Nanobody design against an XRE family transcriptional regulator

The target is an XRE family transcriptional regulator from Bacillales.

Target sequence, possibly a single domain of the protein: MGVNYLLKVRLKEILESKPEYTQKRLAQETGIQPTTIAEIANNMRTTFNRSHLTKIAKVLQITDMNELFKLDEDE

Starting nanobody, numbered sequentially along the chain: QVQLVESGGGSVQPGGSLRLSCVVSGYASSIDIVGWFRQVPGKGLEWVSGIIIAWRVTYYADSVKGRFTISQDNAKNTVYLQMNSLKPEDTAMYYCAADLEIPVNFFDYSYWGKGTQVTVSS

Co-folded model of the target and the binder:
């Protein structure tokens, strides 16, 4: 099997750049469970739900989804 | 169930071009990601390129950047891999794969095609 790639969501970094937002506030505004927000922010999931990412992007005013994603090589 | 059918493979000389197609049927509107993989005889499966359908976010393995382009035509439920400046080391069986969610591990796609052969030789 060749080089493996892992997709990550840069949610923790984005929230750190936005002093008006906490994970708690994001959960409230998106309607997503706080534990799910924490799992996304800490890259603890094995898949991402399109609806969750859409809601997160809308609340955080992310218009270029390339800013939300990062592709890492798995070492 | 989701079905993937690849086409467009064939034989070309080095420097040539081919366009692979992956036609998705069954729940095609629910597909969140499509990827291309290849397997050289005697070697493991290698990820080549991927596209996140909802936002057209694209990725490429370093070995193909600048030469290959992934794209989609949602009206035809089809994902393409345009392969330019082909080299003998691009010779492989090419597979498309897809998933109903966006996997973290790019080898964890749920649905796979049967493959189309690409041969690059002088």
């Amino acid at each position: 099997m060749g080089v493996n790639y892992l997709l990550k969501v840069r949610l923790k970094e984005i929230l750190e750049s936005k002093p008006e937002y906490t994970q708690k506030r994001l959960a409230q505004e998106t309607g997503i469970q706080p534990t799910t927000i924490a799992e996304i922010a800490n890259n603890m999931r094995t898949t991402f739900n399109r609806s969750h990412l859409t809601k997160i992007a809308k609340v955080l005013q992310i218009t270029d989804m390339n800013e939300l994603f990062k592709l890492d090589e798995d070492e | 169930q989701v079905q993937l059918v690849e086409s467009g493979g064939g034989s070309v000389q080095p420097g040539g071009s081919l366009r692979l197609s992956c036609v998705v049927s069954g729940y095609a509107s629910s597909i969140d990601i499509v990827g291309w993989f290849r397997q050289v005889p005697g070697k493991g499966l290698e990820w080549v390129s991927g596209i996140i359908i909802a936002w057209r976010v694209t990725y490429y393995a370093d070995s193909v950047k600048g030469r290959f382009t992934i794209s989609q035509d949602n009206a035809k439920n089809t994902v393409y891999l345009q392969m330019n400046s082909l080299k003998p080391e691009d010779t492989a069986m090419y597979y498309c794969a897809a998933d109903l969610e966006i996997p973290v591990n790019f080898f964890d796609y749920s649905y796979w095609g049967k493959g189309t052969q690409v041969t690059v030789s002088s």

Nothing here is measured at the bench, as the structures and all effects on binding are a model's predictions.

Round 1 makes the substitution Ile102Thr in the binder's CDR3. Ile102 rests against target Phe48, and their backbones share a hydrogen bond. Predicted binding is greatly reduced, and the starting design remains the baseline. The model cannot place the variant reliably, so there are no new contacts to read. Threonine keeps the branched shape of isoleucine but is smaller and carries a hydroxyl, which probably suits the nonpolar surface of Phe48 poorly.

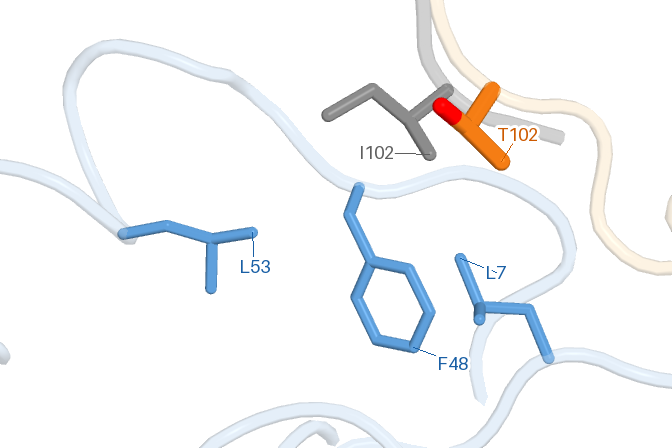
Ile102Thr overlaid on the baseline pose, with the old side chain in gray, the new one in orange and target Leu7, Phe48 and Leu53 in blue. The close-ups each come from a single predicted structure, whose polar contacts are dashed; the description keeps to bonds found in a majority of the models.

Round 2 tries Ala54Asn in CDR2, where the alanine lies against target Arg50. The substitution is predicted to be damaging and is not kept. Asn54 still touches Arg50 and adds a hydrogen bond to it, so the contacts alone do not explain the loss. Possibly the bond fails to repay the cost of stripping water from the amide.

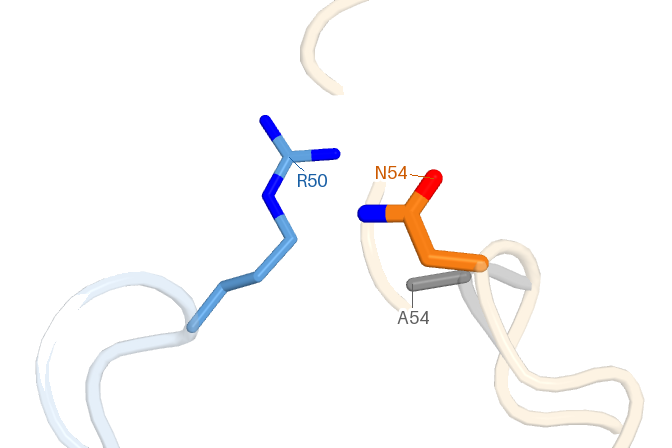
Ala54Asn beside target Arg50.

Round 3 is Phe106Ser in CDR3. The phenylalanine contacts target Tyr5, Leu7 and Leu71 and makes a main-chain hydrogen bond with Tyr5. By the model, the variant is far less likely to bind than the baseline, and no dependable complex emerges. Serine has the same backbone groups to offer, so the likely cause is the loss of the ring that covers this hydrophobic patch.

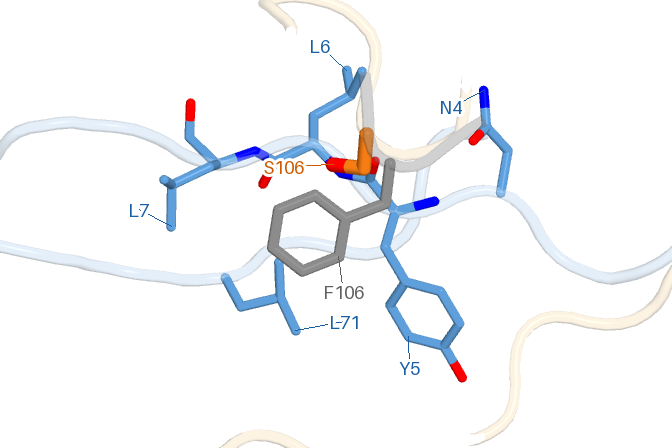
Phe106Ser on the baseline pose, with target Tyr5, Leu6, Leu7 and Leu71.

Round 4 applies Ile102Trp to the binder residue that meets target Phe48 through both packing and backbone pairing. The result is far inferior by the score and is discarded. Its position on the target is uncertain. Tryptophan supplies plenty of nonpolar surface, but its bulk may force the paired backbones apart. Taken with threonine, this suggests a site sensitive to size and shape.

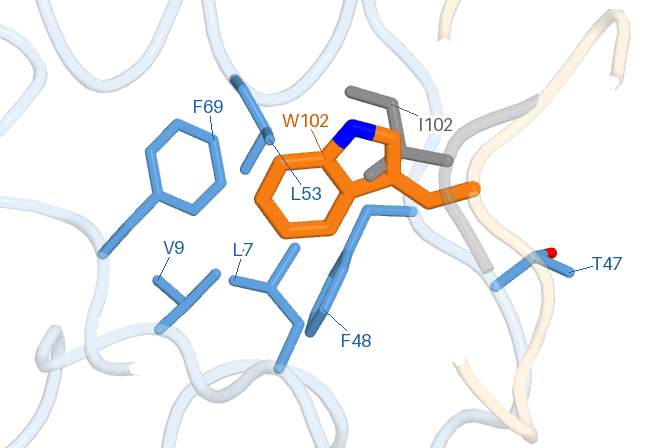
Ile102Trp on the baseline pose, near target Leu7, Phe48, Leu53 and Phe69.

Round 5 introduces Trp55Lys in CDR2. The tryptophan spans target Arg50, Leu53, Met65 and Phe69, a surface formed mostly by helices. This is predicted to be severely damaging, and the baseline stands. The model finds no convincing way to dock the variant. A thin, flexible lysine presumably cannot replace the broad indole ring, and it would bring a positive charge close to Arg50.

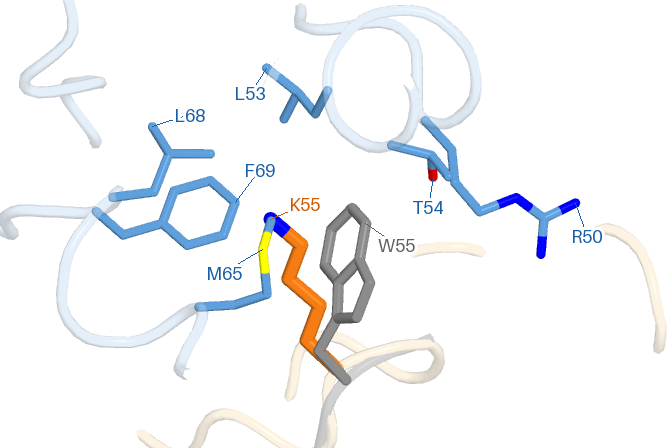
Trp55Lys on the baseline pose, among target Arg50, Leu53, Met65 and Phe69.

Round 6 combines Ile52Val + Tyr59His, both in CDR2. Ile52 touches target Phe69, while Tyr59 lies against target Leu7 and Leu71. Predicted binding is sharply reduced, with no trustworthy bound arrangement, and the pair is dropped. Each substitution shrinks a side chain facing hydrophobic residues on the target's strands. Lost packing is therefore plausible, but this round cannot say which change is responsible.

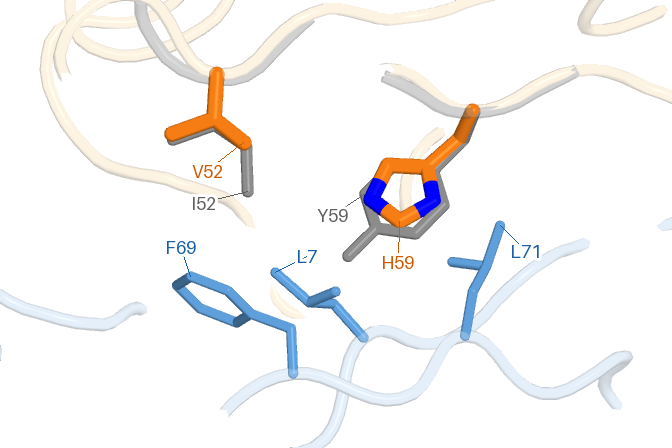
Ile52Val + Tyr59His on the baseline pose, with target Leu7, Phe69 and Leu71.

Round 7 tests Val104Tyr in CDR3. The valine sits among target Leu6, Thr46 and Phe48, and its backbone hydrogen-bonds to the backbones of target Leu7 and Thr46. The model rates the variant much less likely to bind, so valine stays. No reliable complex is available to inspect. A residue held by its main chain to separate stretches of the target probably has little freedom to shift and make room for a long phenol side chain.

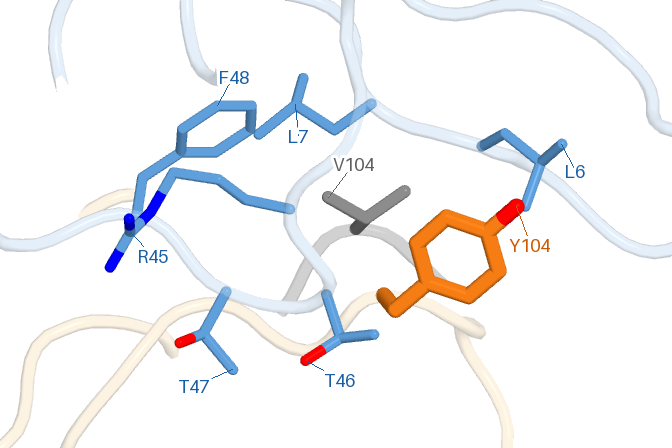
Val104Tyr on the baseline pose, near target Leu6, Leu7, Thr46 and Phe48.

Round 8 makes Trp55Ile, replacing the binder ring that covers target Arg50, Leu53, Met65 and Phe69. By the score it is far inferior to the baseline, and the model is unsure where it sits. Isoleucine is nonpolar and uncharged, so the charge of lysine is unlikely to be the whole explanation for round 5. The reach and flat face of tryptophan seem to matter.

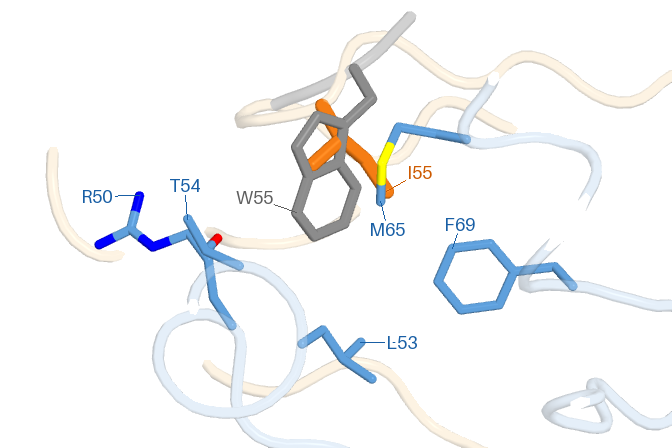
Trp55Ile with target Arg50, Leu53, Thr54, Met65 and Phe69.

Round 9 pairs Trp55His + Glu101Asn. Trp55 occupies the patch between target Arg50 and Phe69, and Glu101 in CDR3 touches and hydrogen-bonds to target Thr47. Together they are predicted to be highly damaging, and neither is carried forward. The binding mode is unresolved. Histidine offers a smaller, more polar ring, and asparagine may be too short to reach Thr47. Other replacements of Trp55 cause large losses unaided, so little can be concluded about position 101.

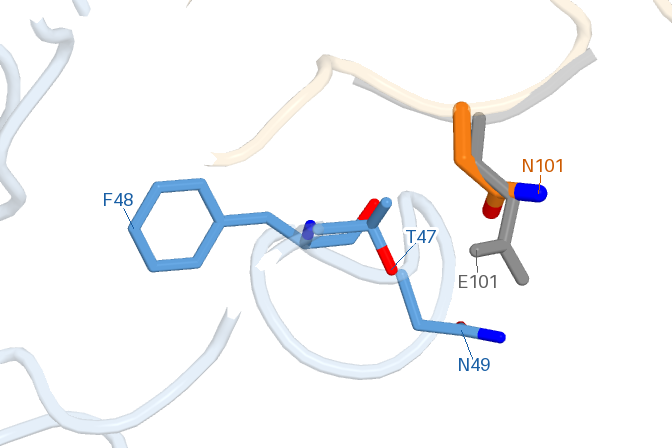
Glu101Asn on the baseline pose, beside target Thr47, Phe48 and Asn49.

Round 10 takes Ile52Val alone, at the binder's contact with target Phe69. Predicted binding is greatly reduced, and isoleucine is retained. Although valine is only a methylene group smaller, the model no longer settles on a complex, which suggests a close fit against Phe69. This substitution is enough to account for the loss in round 6, leaving the effect of Tyr59His open.

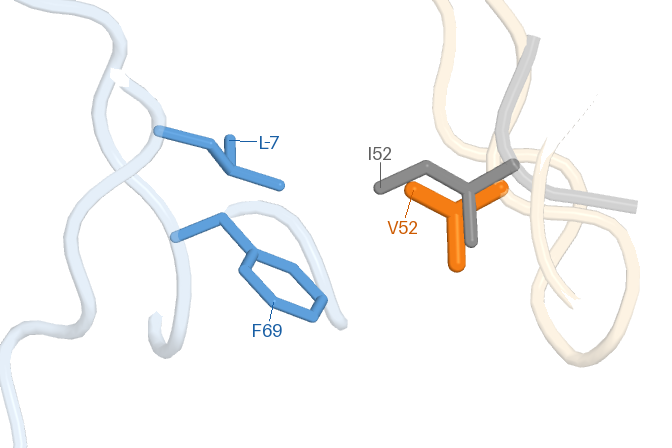
Ile52Val next to target Leu7 and Phe69.

Round 11 is Val104Trp, at the binder residue that nestles against target Leu6, Thr46 and Phe48 and pairs with the target backbone. The variant is far less likely to bind, by the model, and is set aside without a credible docked structure. As with tyrosine, the likely problem is a large, rigid ring that cannot fit while the main-chain hydrogen bonds stay intact.

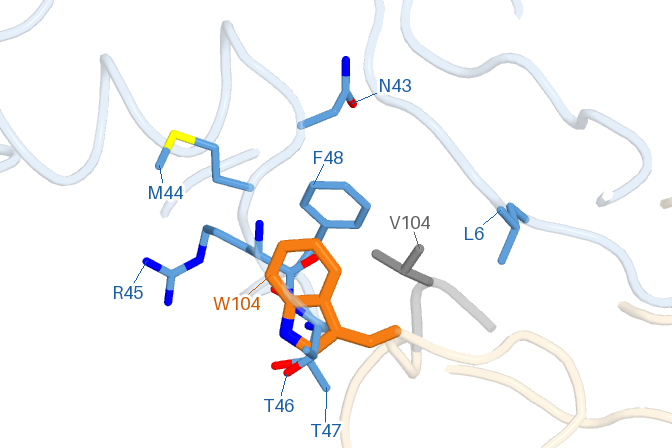
Val104Trp on the baseline pose, near target Leu6, Arg45, Thr46 and Phe48.

Round 12 tries Trp55Asn where the binder meets target Arg50, Leu53, Met65 and Phe69. The substitution is predicted to be very damaging, and the baseline is kept. Placement on the target is doubtful. A small amide would leave much of this patch uncovered. Charged, aliphatic and polar replacements have now each cost a great deal, which points to the missing indole as the shared cause.

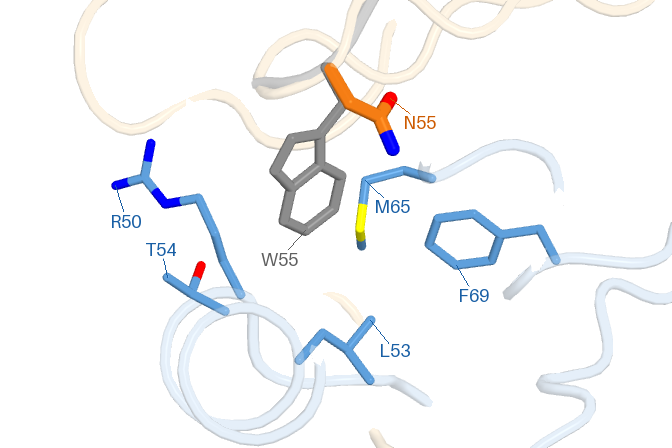
Trp55Asn on the baseline pose, among target Arg50, Leu53, Met65 and Phe69.

Round 13 combines Ala28Thr + Tyr59His. Ala28 in CDR1 has no lasting contact with the target, and Tyr59 touches target Leu7 and Leu71. Predicted binding is improved, and the pair enters the baseline. Thr28 likewise finds no regular partner, while His59 keeps Leu71 and gives up Leu7. Elsewhere, binder Ala61 in the framework comes against target Tyr5, and binder Phe106 loses its backbone hydrogen bond to that residue. The smaller ring at 59 may let this edge of the interface settle differently, but neither substitution is tested alone, so the gain belongs to the pair.

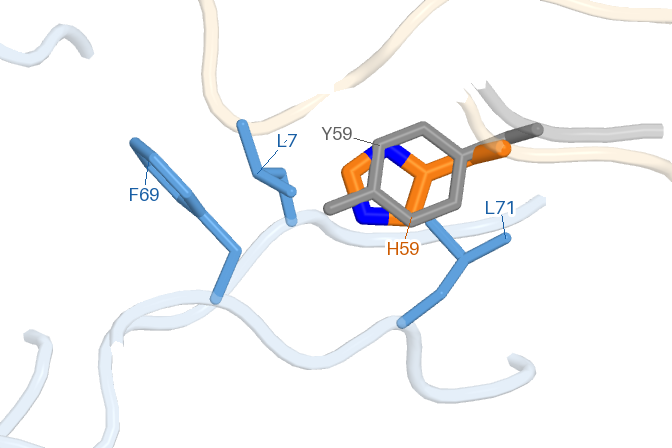
Tyr59His with target Leu7, Phe69 and Leu71.

Round 14 makes Tyr109Met in CDR3, at a residue that does not consistently touch the target. The variant is superior by the score and becomes the baseline. Met109 makes no persistent contact either. Packing is lost between binder Phe106 and target Tyr5, and between binder Phe107 and target Asn4. These contacts do not explain the gain, though an indirect effect on the shape of CDR3 is possible.

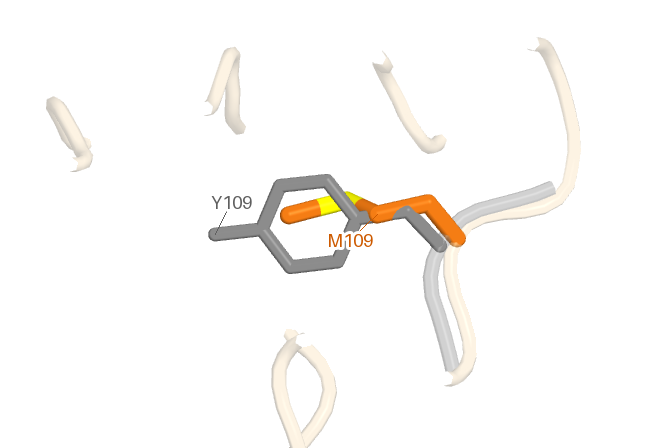
Tyr109Met, with no target residue near enough to be drawn.

Round 15 tests Phe106Asn. In the current baseline, this binder ring lies on target Leu7 and Leu71. Predicted binding is steeply reduced, so phenylalanine stays. The model gives no firm placement for the variant. Like serine, asparagine is small and polar, and the leucine side chains offer it no hydrogen-bonding partner. The loss of hydrophobic cover is again the probable cause.

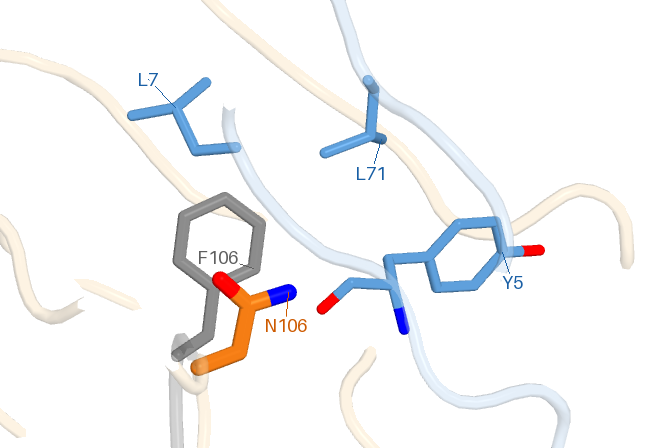
Phe106Asn on the baseline pose, with target Tyr5, Leu7 and Leu71.

Round 16 introduces Pro103Val in CDR3, where the proline only grazes target Leu7, Thr46 and Thr47. The substitution is predicted to be advantageous and joins the baseline. Valine brushes the same residues just as lightly, so no new contact accounts for the result. Its binder neighbors, Ile102 and Val104, both hydrogen-bond to the target backbone. Valine favors an extended chain and restores the backbone NH that proline lacks, which may help this stretch pair like a strand.

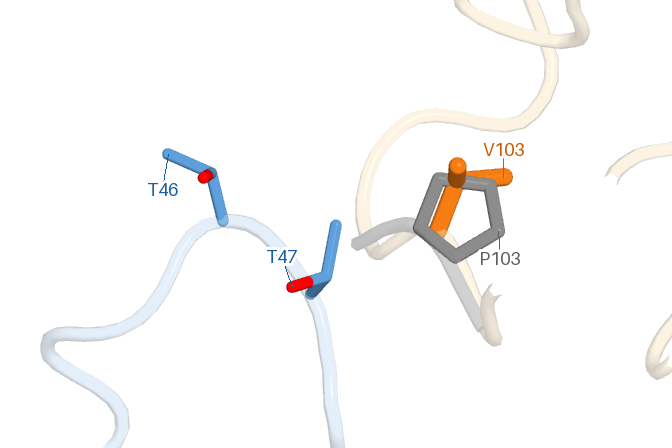
Pro103Val beside target Thr46 and Thr47.

Round 17 is Phe106Arg. In this baseline the binder's phenylalanine touches target Tyr5 again, along with Leu7 and Leu71. By the model, the variant is much less likely to bind, and it is not adopted. No well-defined complex results. Arginine is large, unlike serine and asparagine, so size alone appears insufficient. The patch seems to prefer a nonpolar ring, and burying a charge against leucines would be costly.

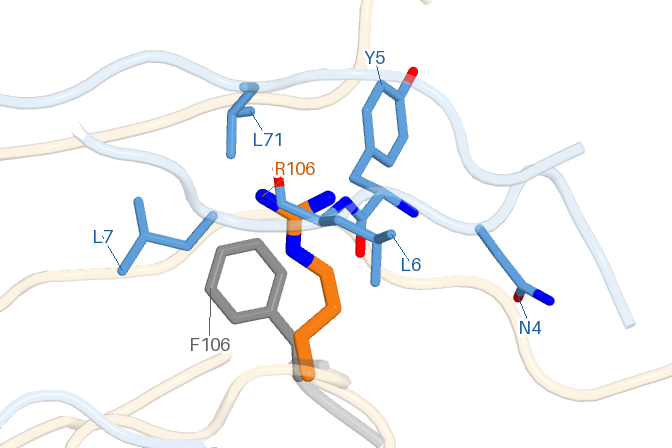
Phe106Arg on the baseline pose, near target Asn4, Tyr5, Leu7 and Leu71.

Round 18 pairs Ser29Asp + Asp32Trp in CDR1. Ser29 has only a glancing contact with target Arg50, whereas Asp32 sits against it and forms a salt bridge. The pair is far inferior by the score, and the baseline holds. Trp32 still lies against Arg50, but the salt bridge is gone, and Asp29 makes no stable contact that could replace it. Losing the charge pair is the likeliest reason, although the two substitutions are not separated.

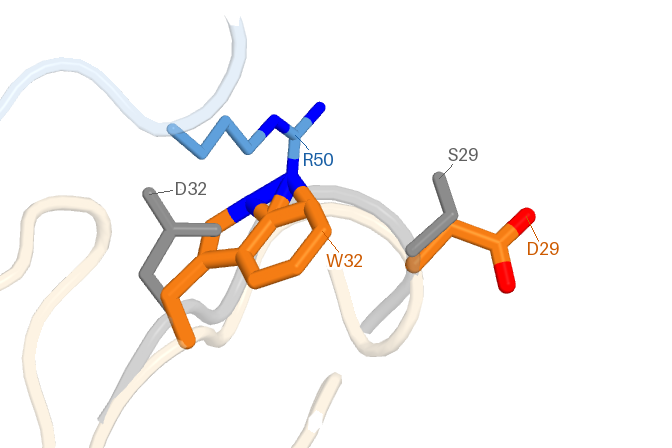
Ser29Asp + Asp32Trp with target Arg50.

Round 19 tries Val104Phe. The binder's valine contacts target Leu6, Thr46 and Phe48, with main-chain hydrogen bonds to target Leu7 and Thr46. Predicted binding is reduced, and valine is kept. Phe104 preserves all of those interactions and also reaches target Lys8, so the contacts give no direct reason for the loss. The penalty is milder than those of tyrosine and tryptophan on the earlier baseline, consistent with a tight site that admits the smallest of these side chains only under strain.

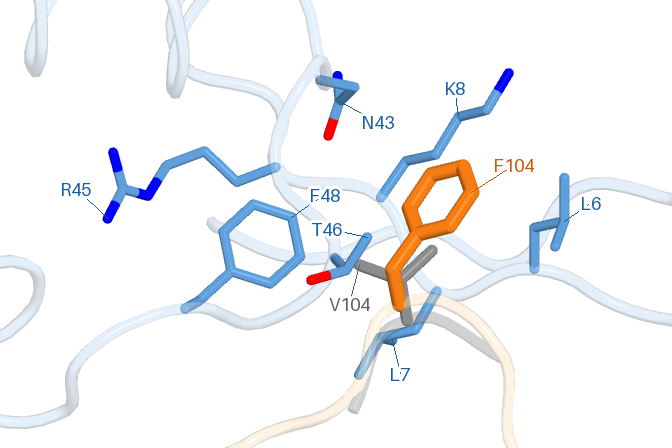
Val104Phe among target Leu6, Leu7, Lys8, Thr46 and Phe48.

The best design overall is the baseline set in round 16, carrying Ala28Thr + Tyr59His + Pro103Val + Tyr109Met. Its predicted binding is greatly improved over the starting nanobody, and the model is confident of its interface.

Final sequence: QVQLVESGGGSVQPGGSLRLSCVVSGYTSSIDIVGWFRQVPGKGLEWVSGIIIAWRVTHYADSVKGRFTISQDNAKNTVYLQMNSLKPEDTAMYYCAADLEIVVNFFDMSYWGKGTQVTVSS

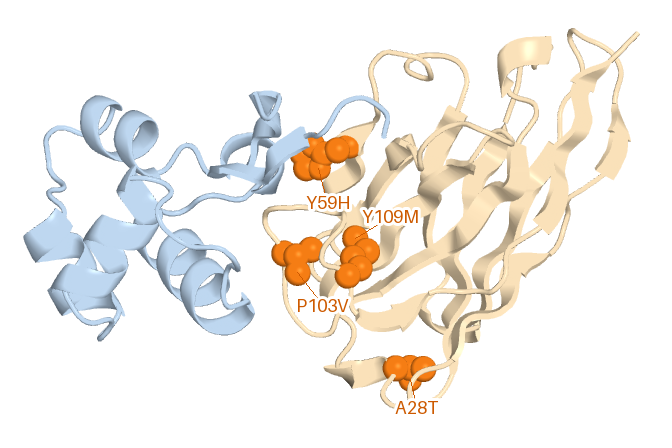
The whole final complex, with the target in pale blue, the binder in pale orange and the side chains that differ from the start as orange spheres.

For this target, the predictions favor a binder that combines backbone pairing with closely fitted hydrophobic side chains. In CDR3, Ile102 and Val104 hydrogen-bond to the main chain of target Phe48, Leu7 and Thr46, and both do best as branched aliphatic residues among those tried. Binder position 106 favors a nonpolar aromatic ring over target Tyr5, Leu7 and Leu71. In CDR2, the model prefers the full tryptophan ring at 55 across target Arg50, Leu53, Met65 and Phe69, isoleucine at 52 against Phe69, and a small alanine at 54. An acidic residue at binder position 32 also appears favored as a partner for target Arg50, though that evidence comes from a double substitution.

The predicted gains come from around this core: valine for proline at binder position 103, methionine at 109, and histidine at 59 together with threonine at 28. The predictions argue against polar or charged replacements at 55, 102 and 106, against shrinking 52 or 55, and against bulky rings at 102 or 104. They also give no reason to chase extra contacts for their own sake, since Asn54 and Phe104 each add one while predicted binding falls.